# An antibody Fv against a Kitasatospora cupin

The surface this antibody Fv covers on its target, a Cupin 2 conserved barrel domain-containing protein from Kitasatospora, combines a largely hydrophobic patch of strands with an adjoining loop that carries two arginines. No binding has been measured: every structure and outcome described here is a computational prediction.

Target sequence: MIVTTASAAAMTVVGPGSERTRVSCLARRDLVTADCESFEHLRLSPGGTHHRAGRPETEAAWYVLRGPVVAEQRPGRAQYLADAGDLLLVPASQNLDLTAGPLGAELLCLTLGAAPAPHRRPLPRRRTRP

Starting design: VH: EVQLQQPGPVLVKPGPSVKISCKASGFTFIKSVMHWVKQSHGKSLEWIGLVIPVVAKLYYNQQFKGKATLTVDTSSSTAYMDLNSLTSEDSAVYYCTRQGFGEVLLEVWGTGTTVTVSS VL: QIVLTQSPALMAASPGEKVTITCSVSSSDYELSIHWYQQKSETSPKPWIYGTSNLASGVPVRFSGSGSGTSYSLTISSMEAEDAATYYCQQDDDDPITFGGGTKLEIK

This is the structural model for those sequences.
């Protein structure tokens, strides 16, 4: 059993004006054997924004500890509102922009995907699987 | 039940500004995305921009940056648009519209405000 | 910016006729989700079709939407007098949101 703390390896991403995002990496691939890249705790300042670029073969789950948060996937105009207890599932290759409400926000982010290289086996044209 | 009420026609001279209100009723204003649209006499519809009240976020069509200013008053459930430096090119019908979260459609349209800039 | 071109700009149809209104897209880089609005004279636009093919609440089943790539359409299977209006297509997949120039549909 491994215990990690939110204060370890924390960094603050400085945005425009007073915007701040505190990111604490609670776990990385070196602490787990499953196809998990990272598990992170994020704290967004009031009105703060946070951007995550989409990557092939990498999915993310965002759990809201304290909201509200507006999530956007651009291009496109649809916005999604999330609050405490809500889960956002972000498919591979999808960008995510988060915007916190007037009291800030807190989230957990679980990033899933196989370790890079060699590349994943292509899906077969037949449905034959073991 | 769901309504967006706008003022009636306004006649203004070139140069000053005008502020158009959009009073919401019948839905939770904070849980909305509020858009503004210009309809010119040639029947064109042009998107001006949007505001997301819950996070106080704004997006503008580049063509309307500097011309339009979007604000909200969540305590009165009202969206506002200011048009500055009025010219005859600003004569049009202006609509506010509502989009729900997780939705793509501009579901509810305001009553429209006809702005006439006399030269 | 994505330009939406509607054709025809003006048309008339008799009761019972099939009507097709076209919305052409300036780019084919990806699939768009096209929305349609109906506007009658002196009134605000009303949502009509969303996501290319889904009818908004209260829209008669004689209306349908279809399309892909650079060509999308609104179809009325059998024209009725109440369908006389101007129809606008809209995209919101790229900034800025843009509308077509409109198709005015009249009853003969």

Numbering runs sequentially along each chain, without an antibody numbering scheme. Binder residues are marked VH or VL.

At the outset, VH covers the strands around target V70 and L81, while CDR-L3 meets the loop from target R74 to R77. Each variant is compared with the baseline, the best design up to that point.

## 1. VH I30T/VL D92T

Set against the baseline, VH I30T/VL D92T is predicted to bind far worse. VH I30 makes no lasting target contact, and VL D92 only grazes target G76 and R77. With both threonines present, no reliable binding pose emerges. Removing a negative charge near an arginine could matter, but such sparse contacts do not explain so large a loss.

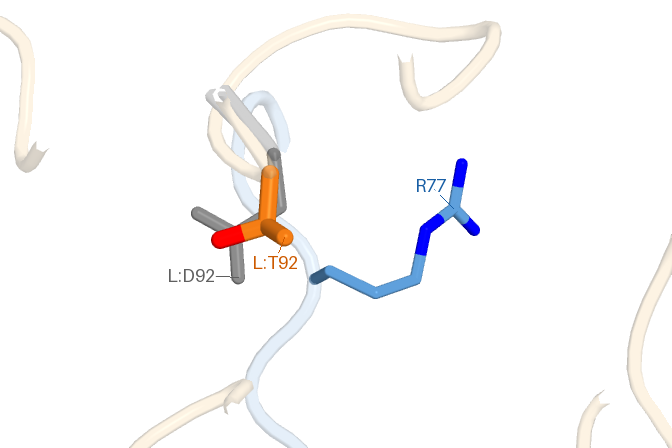
VL D92T is overlaid on the baseline pose near target R77, with the old side chain gray, the new one orange and the target blue. These views use one predicted model apiece and draw its polar contacts as dashes; the text goes by what most predictions agree on, which may be fewer bonds.

## 2. VH K57L/VL D95E

If VH K57L/VL D95E is introduced, predicted binding falls sharply. VH K57 forms a salt bridge with target E72 and both hydrogen-bonds to and packs against target T99, while VL D95 pairs with target R74. Leucine cannot make the lysine's polar bonds, and glutamate holds its charge farther out than aspartate. Either change could explain why the variant cannot be placed with confidence.

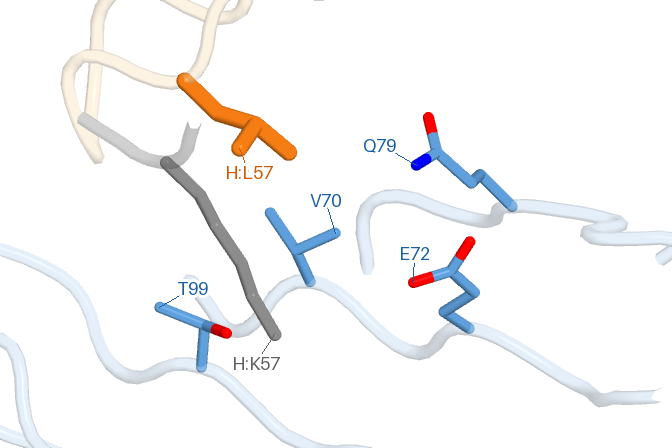
VH K57L is shown with target V70, E72, Q79 and T99.

## 3. VH P53V/VH L105M/VL D92T

The sequence containing VH P53V/VH L105M/VL D92T is expected to bind much more loosely, and its pose is uncertain. Neither VH residue consistently touches the target in the baseline. Losing the proline might loosen CDR-H2, although the recurring VL D92T is also a suspect.

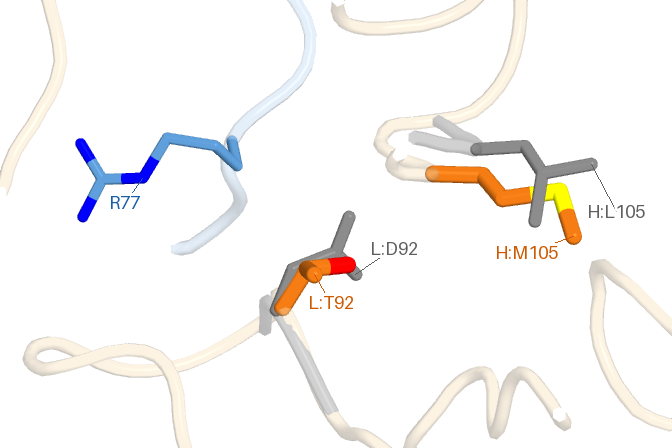
VL D92T and VH L105M are superimposed on the baseline pose, with target R77 drawn.

## 4. VH L50F/VL D95S

VH L50F/VL D95S is predicted to impair binding severely. VH L50 rests against target R77, where a phenyl ring may be too bulky, and serine at VL 95 gives up the charge that pairs with target R74. No dependable pose is found to distinguish these explanations.

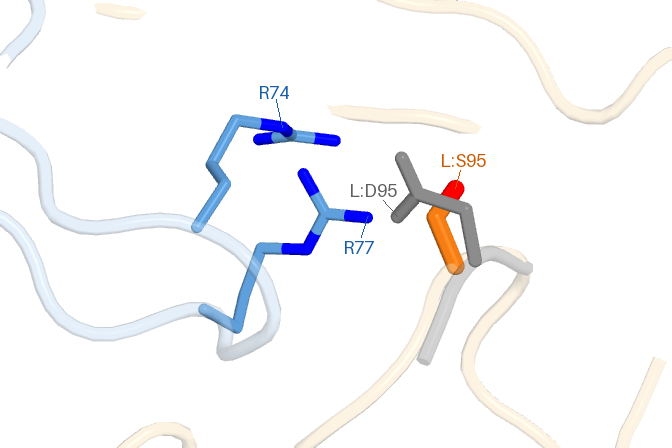
VL D95S is laid onto the baseline pose beside target R74 and R77.

## 5. VH V33F/VL D95Y

Predicted binding after VH V33F/VL D95Y is far below that of the baseline, with no settled pose. Aromatic rings replace a small valine lying against target Q79 and the aspartate paired with target R74, so crowding and lost charge are both plausible. Every replacement of VL D95 has had a companion, leaving its own importance unresolved.

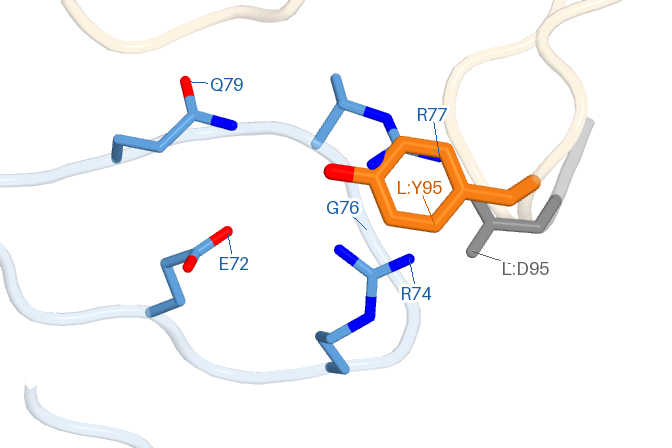
VL D95Y is overlaid on the baseline pose among target E72, R74, G76, R77 and Q79.

## 6. VH I52L/VH G102S/VL D93S

Relative to the baseline, VH I52L/VH G102S/VL D93S is computed to be a much poorer binder. VH I52 packs against target V70, while VH G102 and VL D93 make backbone-to-backbone hydrogen bonds with target Q79 and G76, respectively. Serine can in principle keep such bonds, yet no convincing complex results. Altered loop geometry, lost charge or the leucine's different branching may be responsible.

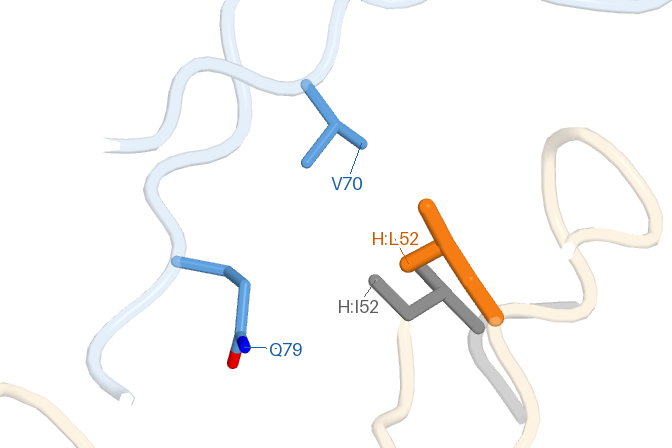
VH I52L is superimposed on the baseline pose next to target V70 and Q79.

## 7. VH V54W

With VH V54W alone, predicted binding drops steeply and the pose becomes unreliable. The valine sits against target P68 and L81. Tryptophan is also hydrophobic but far larger, which suggests that this site depends on a compact fit.

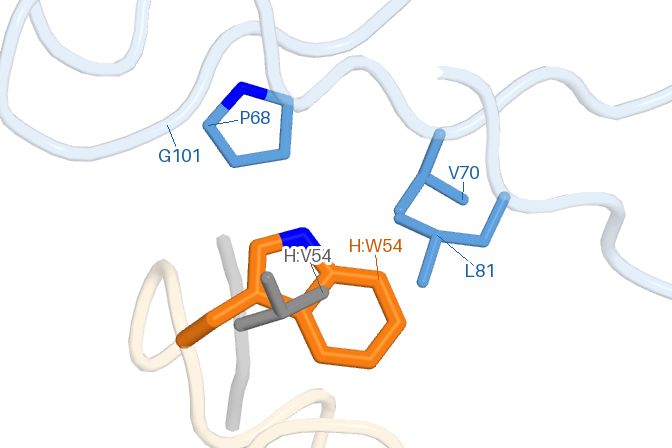
VH V54W is laid onto the baseline pose near target P68, V70, L81 and G101.

## 8. VH H35N/VH G102D/VL D92E

The variant carrying VH H35N/VH G102D/VL D92E is modelled as binding far more weakly and has no trustworthy pose. VH H35 has no regular target contact, and VL D92 lies just within reach of target G76 and R77. A side chain at VH 102 might disturb the backbone bond to target Q79, but this is not tested separately. The starting design remains the baseline.

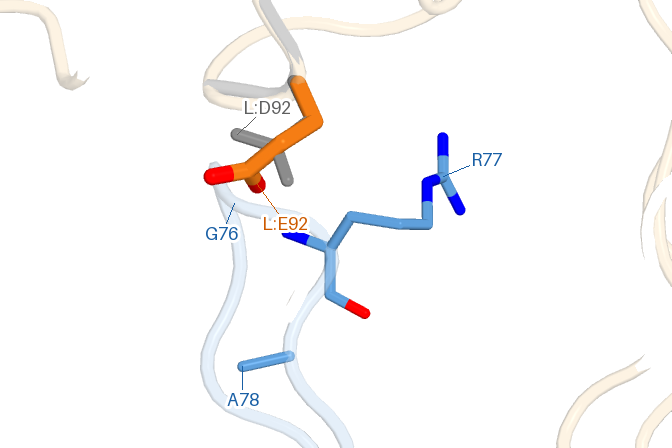
VL D92E is overlaid on the baseline pose by target G76, R77 and A78.

## 9. VH A56L/VL L32R/VL D92N

VH A56L/VL L32R/VL D92N is predicted to improve binding, and all three replacements enter the baseline. Where the aspartate only brushed the target loop, VL N92 packs against target R77 and makes a backbone-to-backbone hydrogen bond with it. VH 56 and VL 32 make no steady contact before or after. Elsewhere, VH V55 gains packing on target G101, and VH K57 loses its salt bridge to target E72.

The neutral amide may let CDR-L3 settle closer to the target, though the gain belongs to the three changes together.

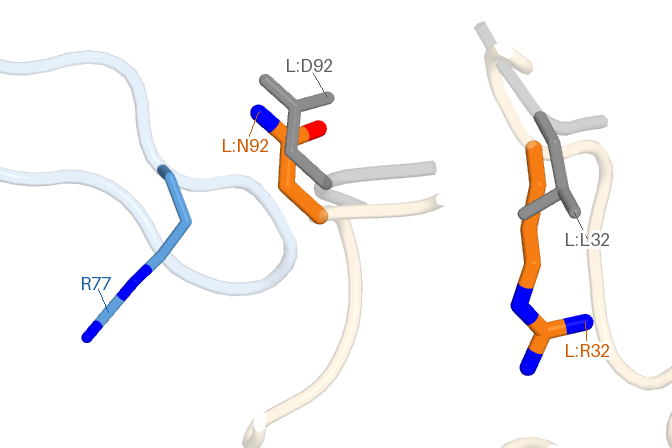
VL D92N and VL L32R are shown with target R77.

## 10. VH K57S

Binding after VH K57S is predicted to be much worse than that of the new baseline, and no clear pose survives. The lysine here only packs against target T99, so a broken salt bridge is an insufficient explanation. Since the leucine variant also fared badly, lysine's long reach and positive charge may both count.

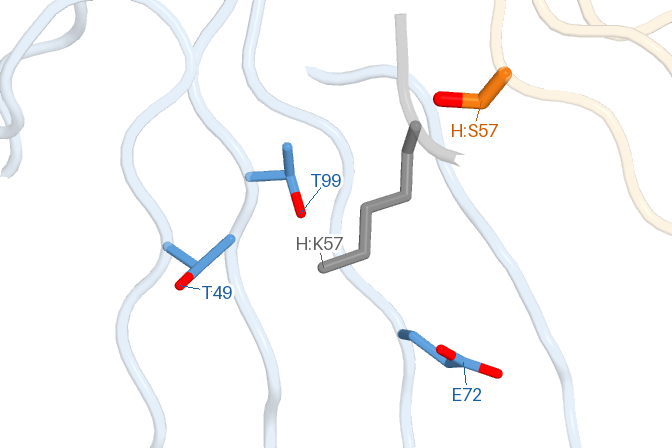
VH K57S is shown with target T49, E72 and T99.

## 11. VH L50R/VH V55Q

Compared with the baseline, VH L50R/VH V55Q is far worse in predicted binding, with no credible pose. VH L50 now only skims target R77 and Q79, whereas VH V55 nestles against target V70, T99, A100 and G101. Glutamine puts a longer, polar group on that mostly nonpolar patch, and arginine brings like charge toward target R77. Either could be costly.

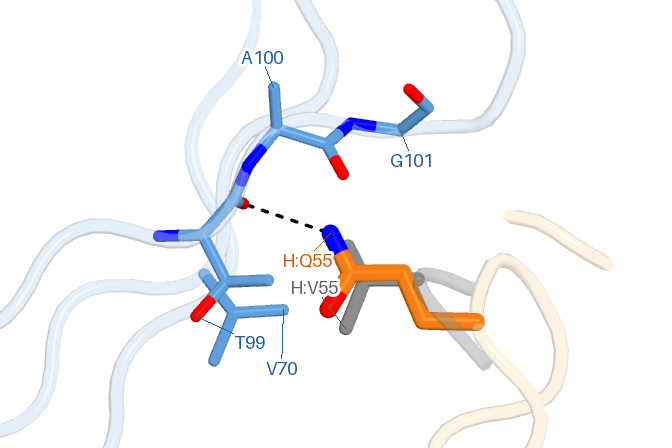
VH V55Q is shown with target V70, T99, A100 and G101.

## 12. VH Q99K

If VH Q99K is made, predicted binding goes up, and the replacement is carried forward. The glutamine hydrogen-bonds to target Q79. Lysine retains a bond to that residue and adds one to the backbone of target R77. Its longer, flexible side chain ends in an ammonium group able to donate several hydrogen bonds, which plausibly lets it bridge the two. A positive residue can thus suit an arginine-bearing loop when it engages the backbone.

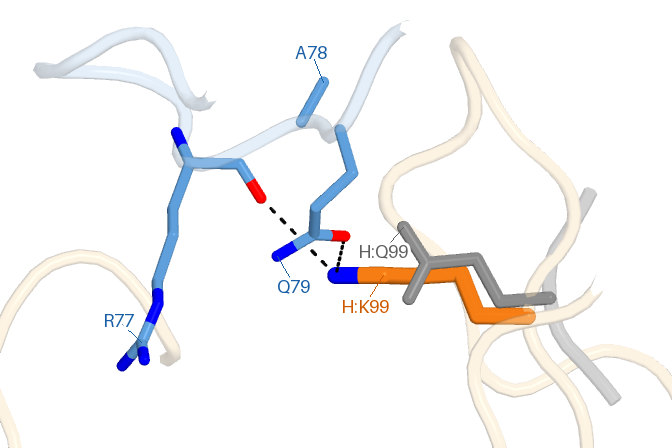
VH Q99K is shown with target R77, A78 and Q79.

## 13. VL Y30P/VL I97S

The sequence containing VL Y30P/VL I97S is predicted to bind more tightly and becomes the baseline. Proline gives up the tyrosine's packing on target P75, and VL 97 has no persistent contact on either side of this change.

Elsewhere, VH I52 gains packing on target Q79, and VH K57 recovers its salt bridge to target E72 and hydrogen bond to target T99. VL D93 loses a hydrogen bond to the backbone of target G76, and VL D95 a salt bridge to target R77. The benefit appears indirect, perhaps through reshaped VL loops that let VH seat better.

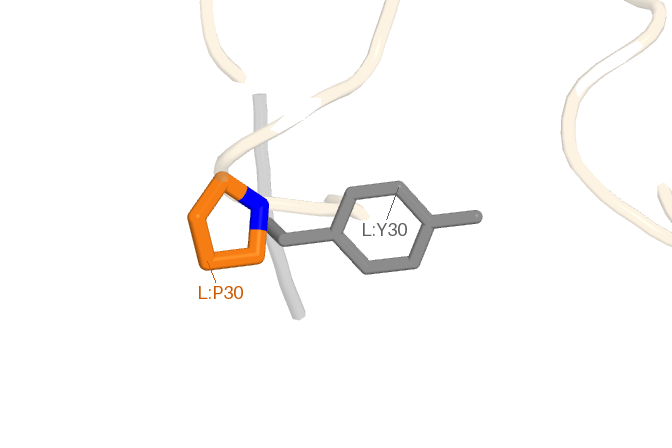
VL Y30P is shown with the old binder laid onto the new pose, no target residue being close enough to draw.

## 14. VH V54Q/VH G102I/VL E31Y

VH V54Q/VH G102I/VL E31Y is expected to weaken binding greatly, and it yields no reliable complex. In the baseline, VL E31 forms salt bridges with target R74 and R77, a hydrogen bond from its backbone to R77, and another hydrogen bond to target Q94. Tyrosine cannot supply that charge. The variant also puts a polar group against target P68 and L81 and a branched side chain at the backbone contact with target Q79, so the cause may be shared.

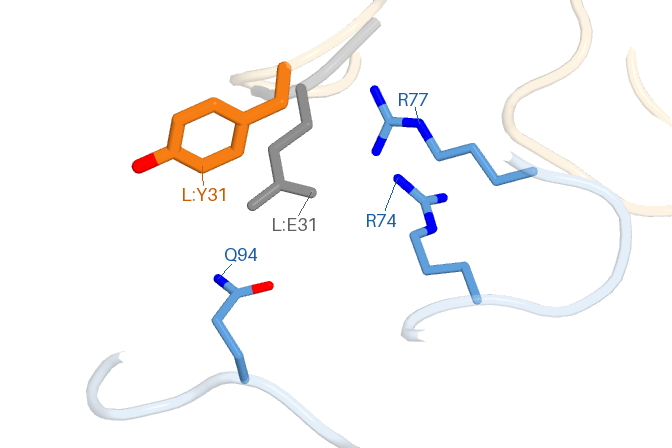
VL E31Y is overlaid on the baseline pose with target R74, R77 and Q94.

## 15. VH G102E/VL S33G/VL N92G

Modelled binding after VH G102E/VL S33G/VL N92G is worse than that of the baseline. VH E102 keeps the backbone bond with target Q79 and adds packing on target Y80, so this bond does not strictly require glycine. VL 92, which by now hydrogen-bonds to the backbone of target G76, is left merely brushing target R77. VL 33 stays out of steady contact.

VH Y59 gains packing on target G76, and VL R32 a hydrogen bond to target Y80. However, the salt bridges from VH K57 to target E72 and from VL D29 to target R74 disappear, as does the bond from VL E31 to target Q94. Two new glycines may leave the VL loops too flexible.

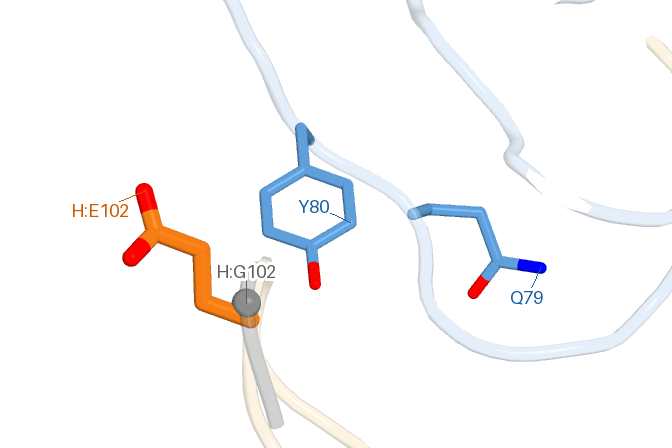
VH G102E is shown with target Q79 and Y80.

## 16. VH I52F/VH V54L/VH Y59T

Against the baseline, VH I52F/VH V54L/VH Y59T is expected to bind far worse. The larger residues keep their partners: target V70 and Q79 for VH 52, and target P68 and L81 for VH 54. The short threonine, however, loses the tyrosine's hydrogen bond to target E72 and its packing on E72 and P75.

Also lost are the salt bridges of VH K57 and VL D29 and the bond from VH K99 to target Q79. New contacts from VH V104 to target G76, VL E31 to target P75 and VL D95 to target R74 evidently do not compensate. Losing the tyrosine is a plausible cause, though added bulk may also displace CDR-H2.

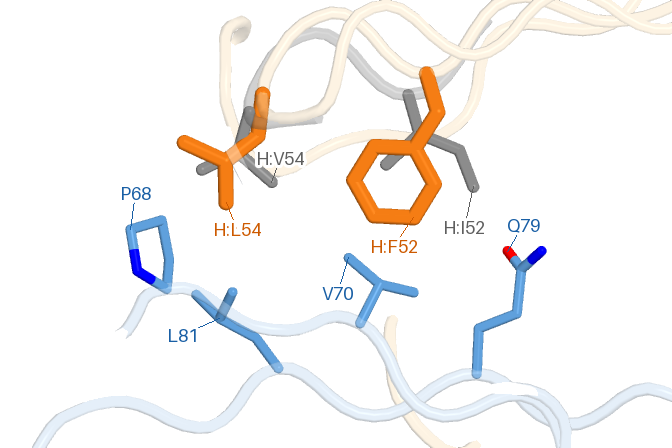
VH V54L and VH I52F are shown with target P68, V70, Q79 and L81.

## 17. VH V104L

When VH V104L is introduced, predicted binding stays about the same, and the baseline is retained. Valine just reaches target A78, while leucine packs against both A78 and R77. The position seems to have room for a larger residue, but the added contact brings no clear benefit.

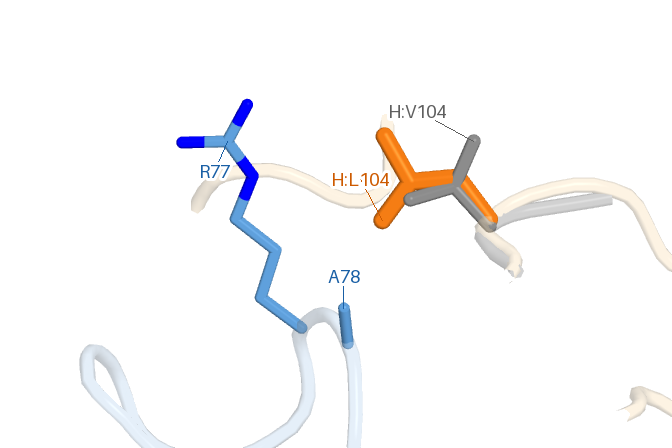
VH V104L is shown with target R77 and A78.

## What the target asks of a binder

The best design overall is variant 13, which combines VH A56L/Q99K with VL Y30P/L32R/D92N/I97S. Its predicted binding is far better than that of the starting design, and its interface is modelled with moderate confidence.

Final design: VH: EVQLQQPGPVLVKPGPSVKISCKASGFTFIKSVMHWVKQSHGKSLEWIGLVIPVVLKLYYNQQFKGKATLTVDTSSSTAYMDLNSLTSEDSAVYYCTRKGFGEVLLEVWGTGTTVTVSS VL: QIVLTQSPALMAASPGEKVTITCSVSSSDPERSIHWYQQKSETSPKPWIYGTSNLASGVPVRFSGSGSGTSYSLTISSMEAEDAATYYCQQNDDDPSTFGGGTKLEIK

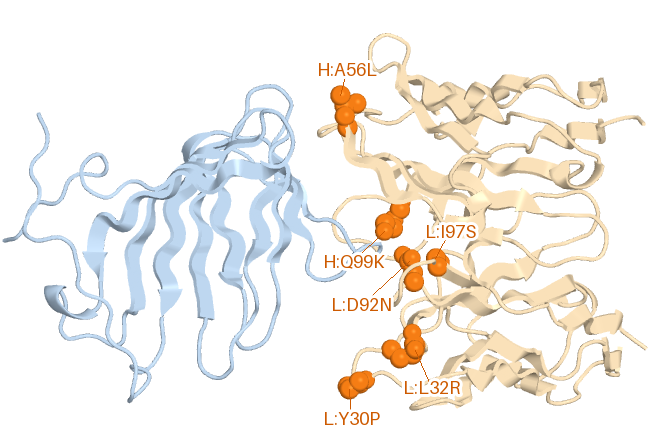
The final complex is shown with the target pale blue, the binder pale orange and the side chains that differ from the start as orange spheres.

Over the strands, the predictions favor compact hydrophobic residues at VH V33, I52, V54 and V55, with the ring of VH F101 spanning target V70 and Q79 to L81. They favor long hydrogen-bond donors nearby: VH K57 and Y59 for target E72, and VH K99 for target Q79 and the R77 backbone. Glycine remains the best-supported residue at VH 102, whose backbone pairs with target Q79.

Along the loop, the favored design meets target R74 and R77 with carboxylates from VL D29, E31, D93 and D94, while neutral VL N92 bonds to the backbone of target G76.

The clearest things to avoid are a very large residue at VH 54 and a short one at VH 57. Evidence from combined replacements also argues, less firmly, against polar groups on the hydrophobic patch, shortening VH Y59 and removing the acid at VL E31.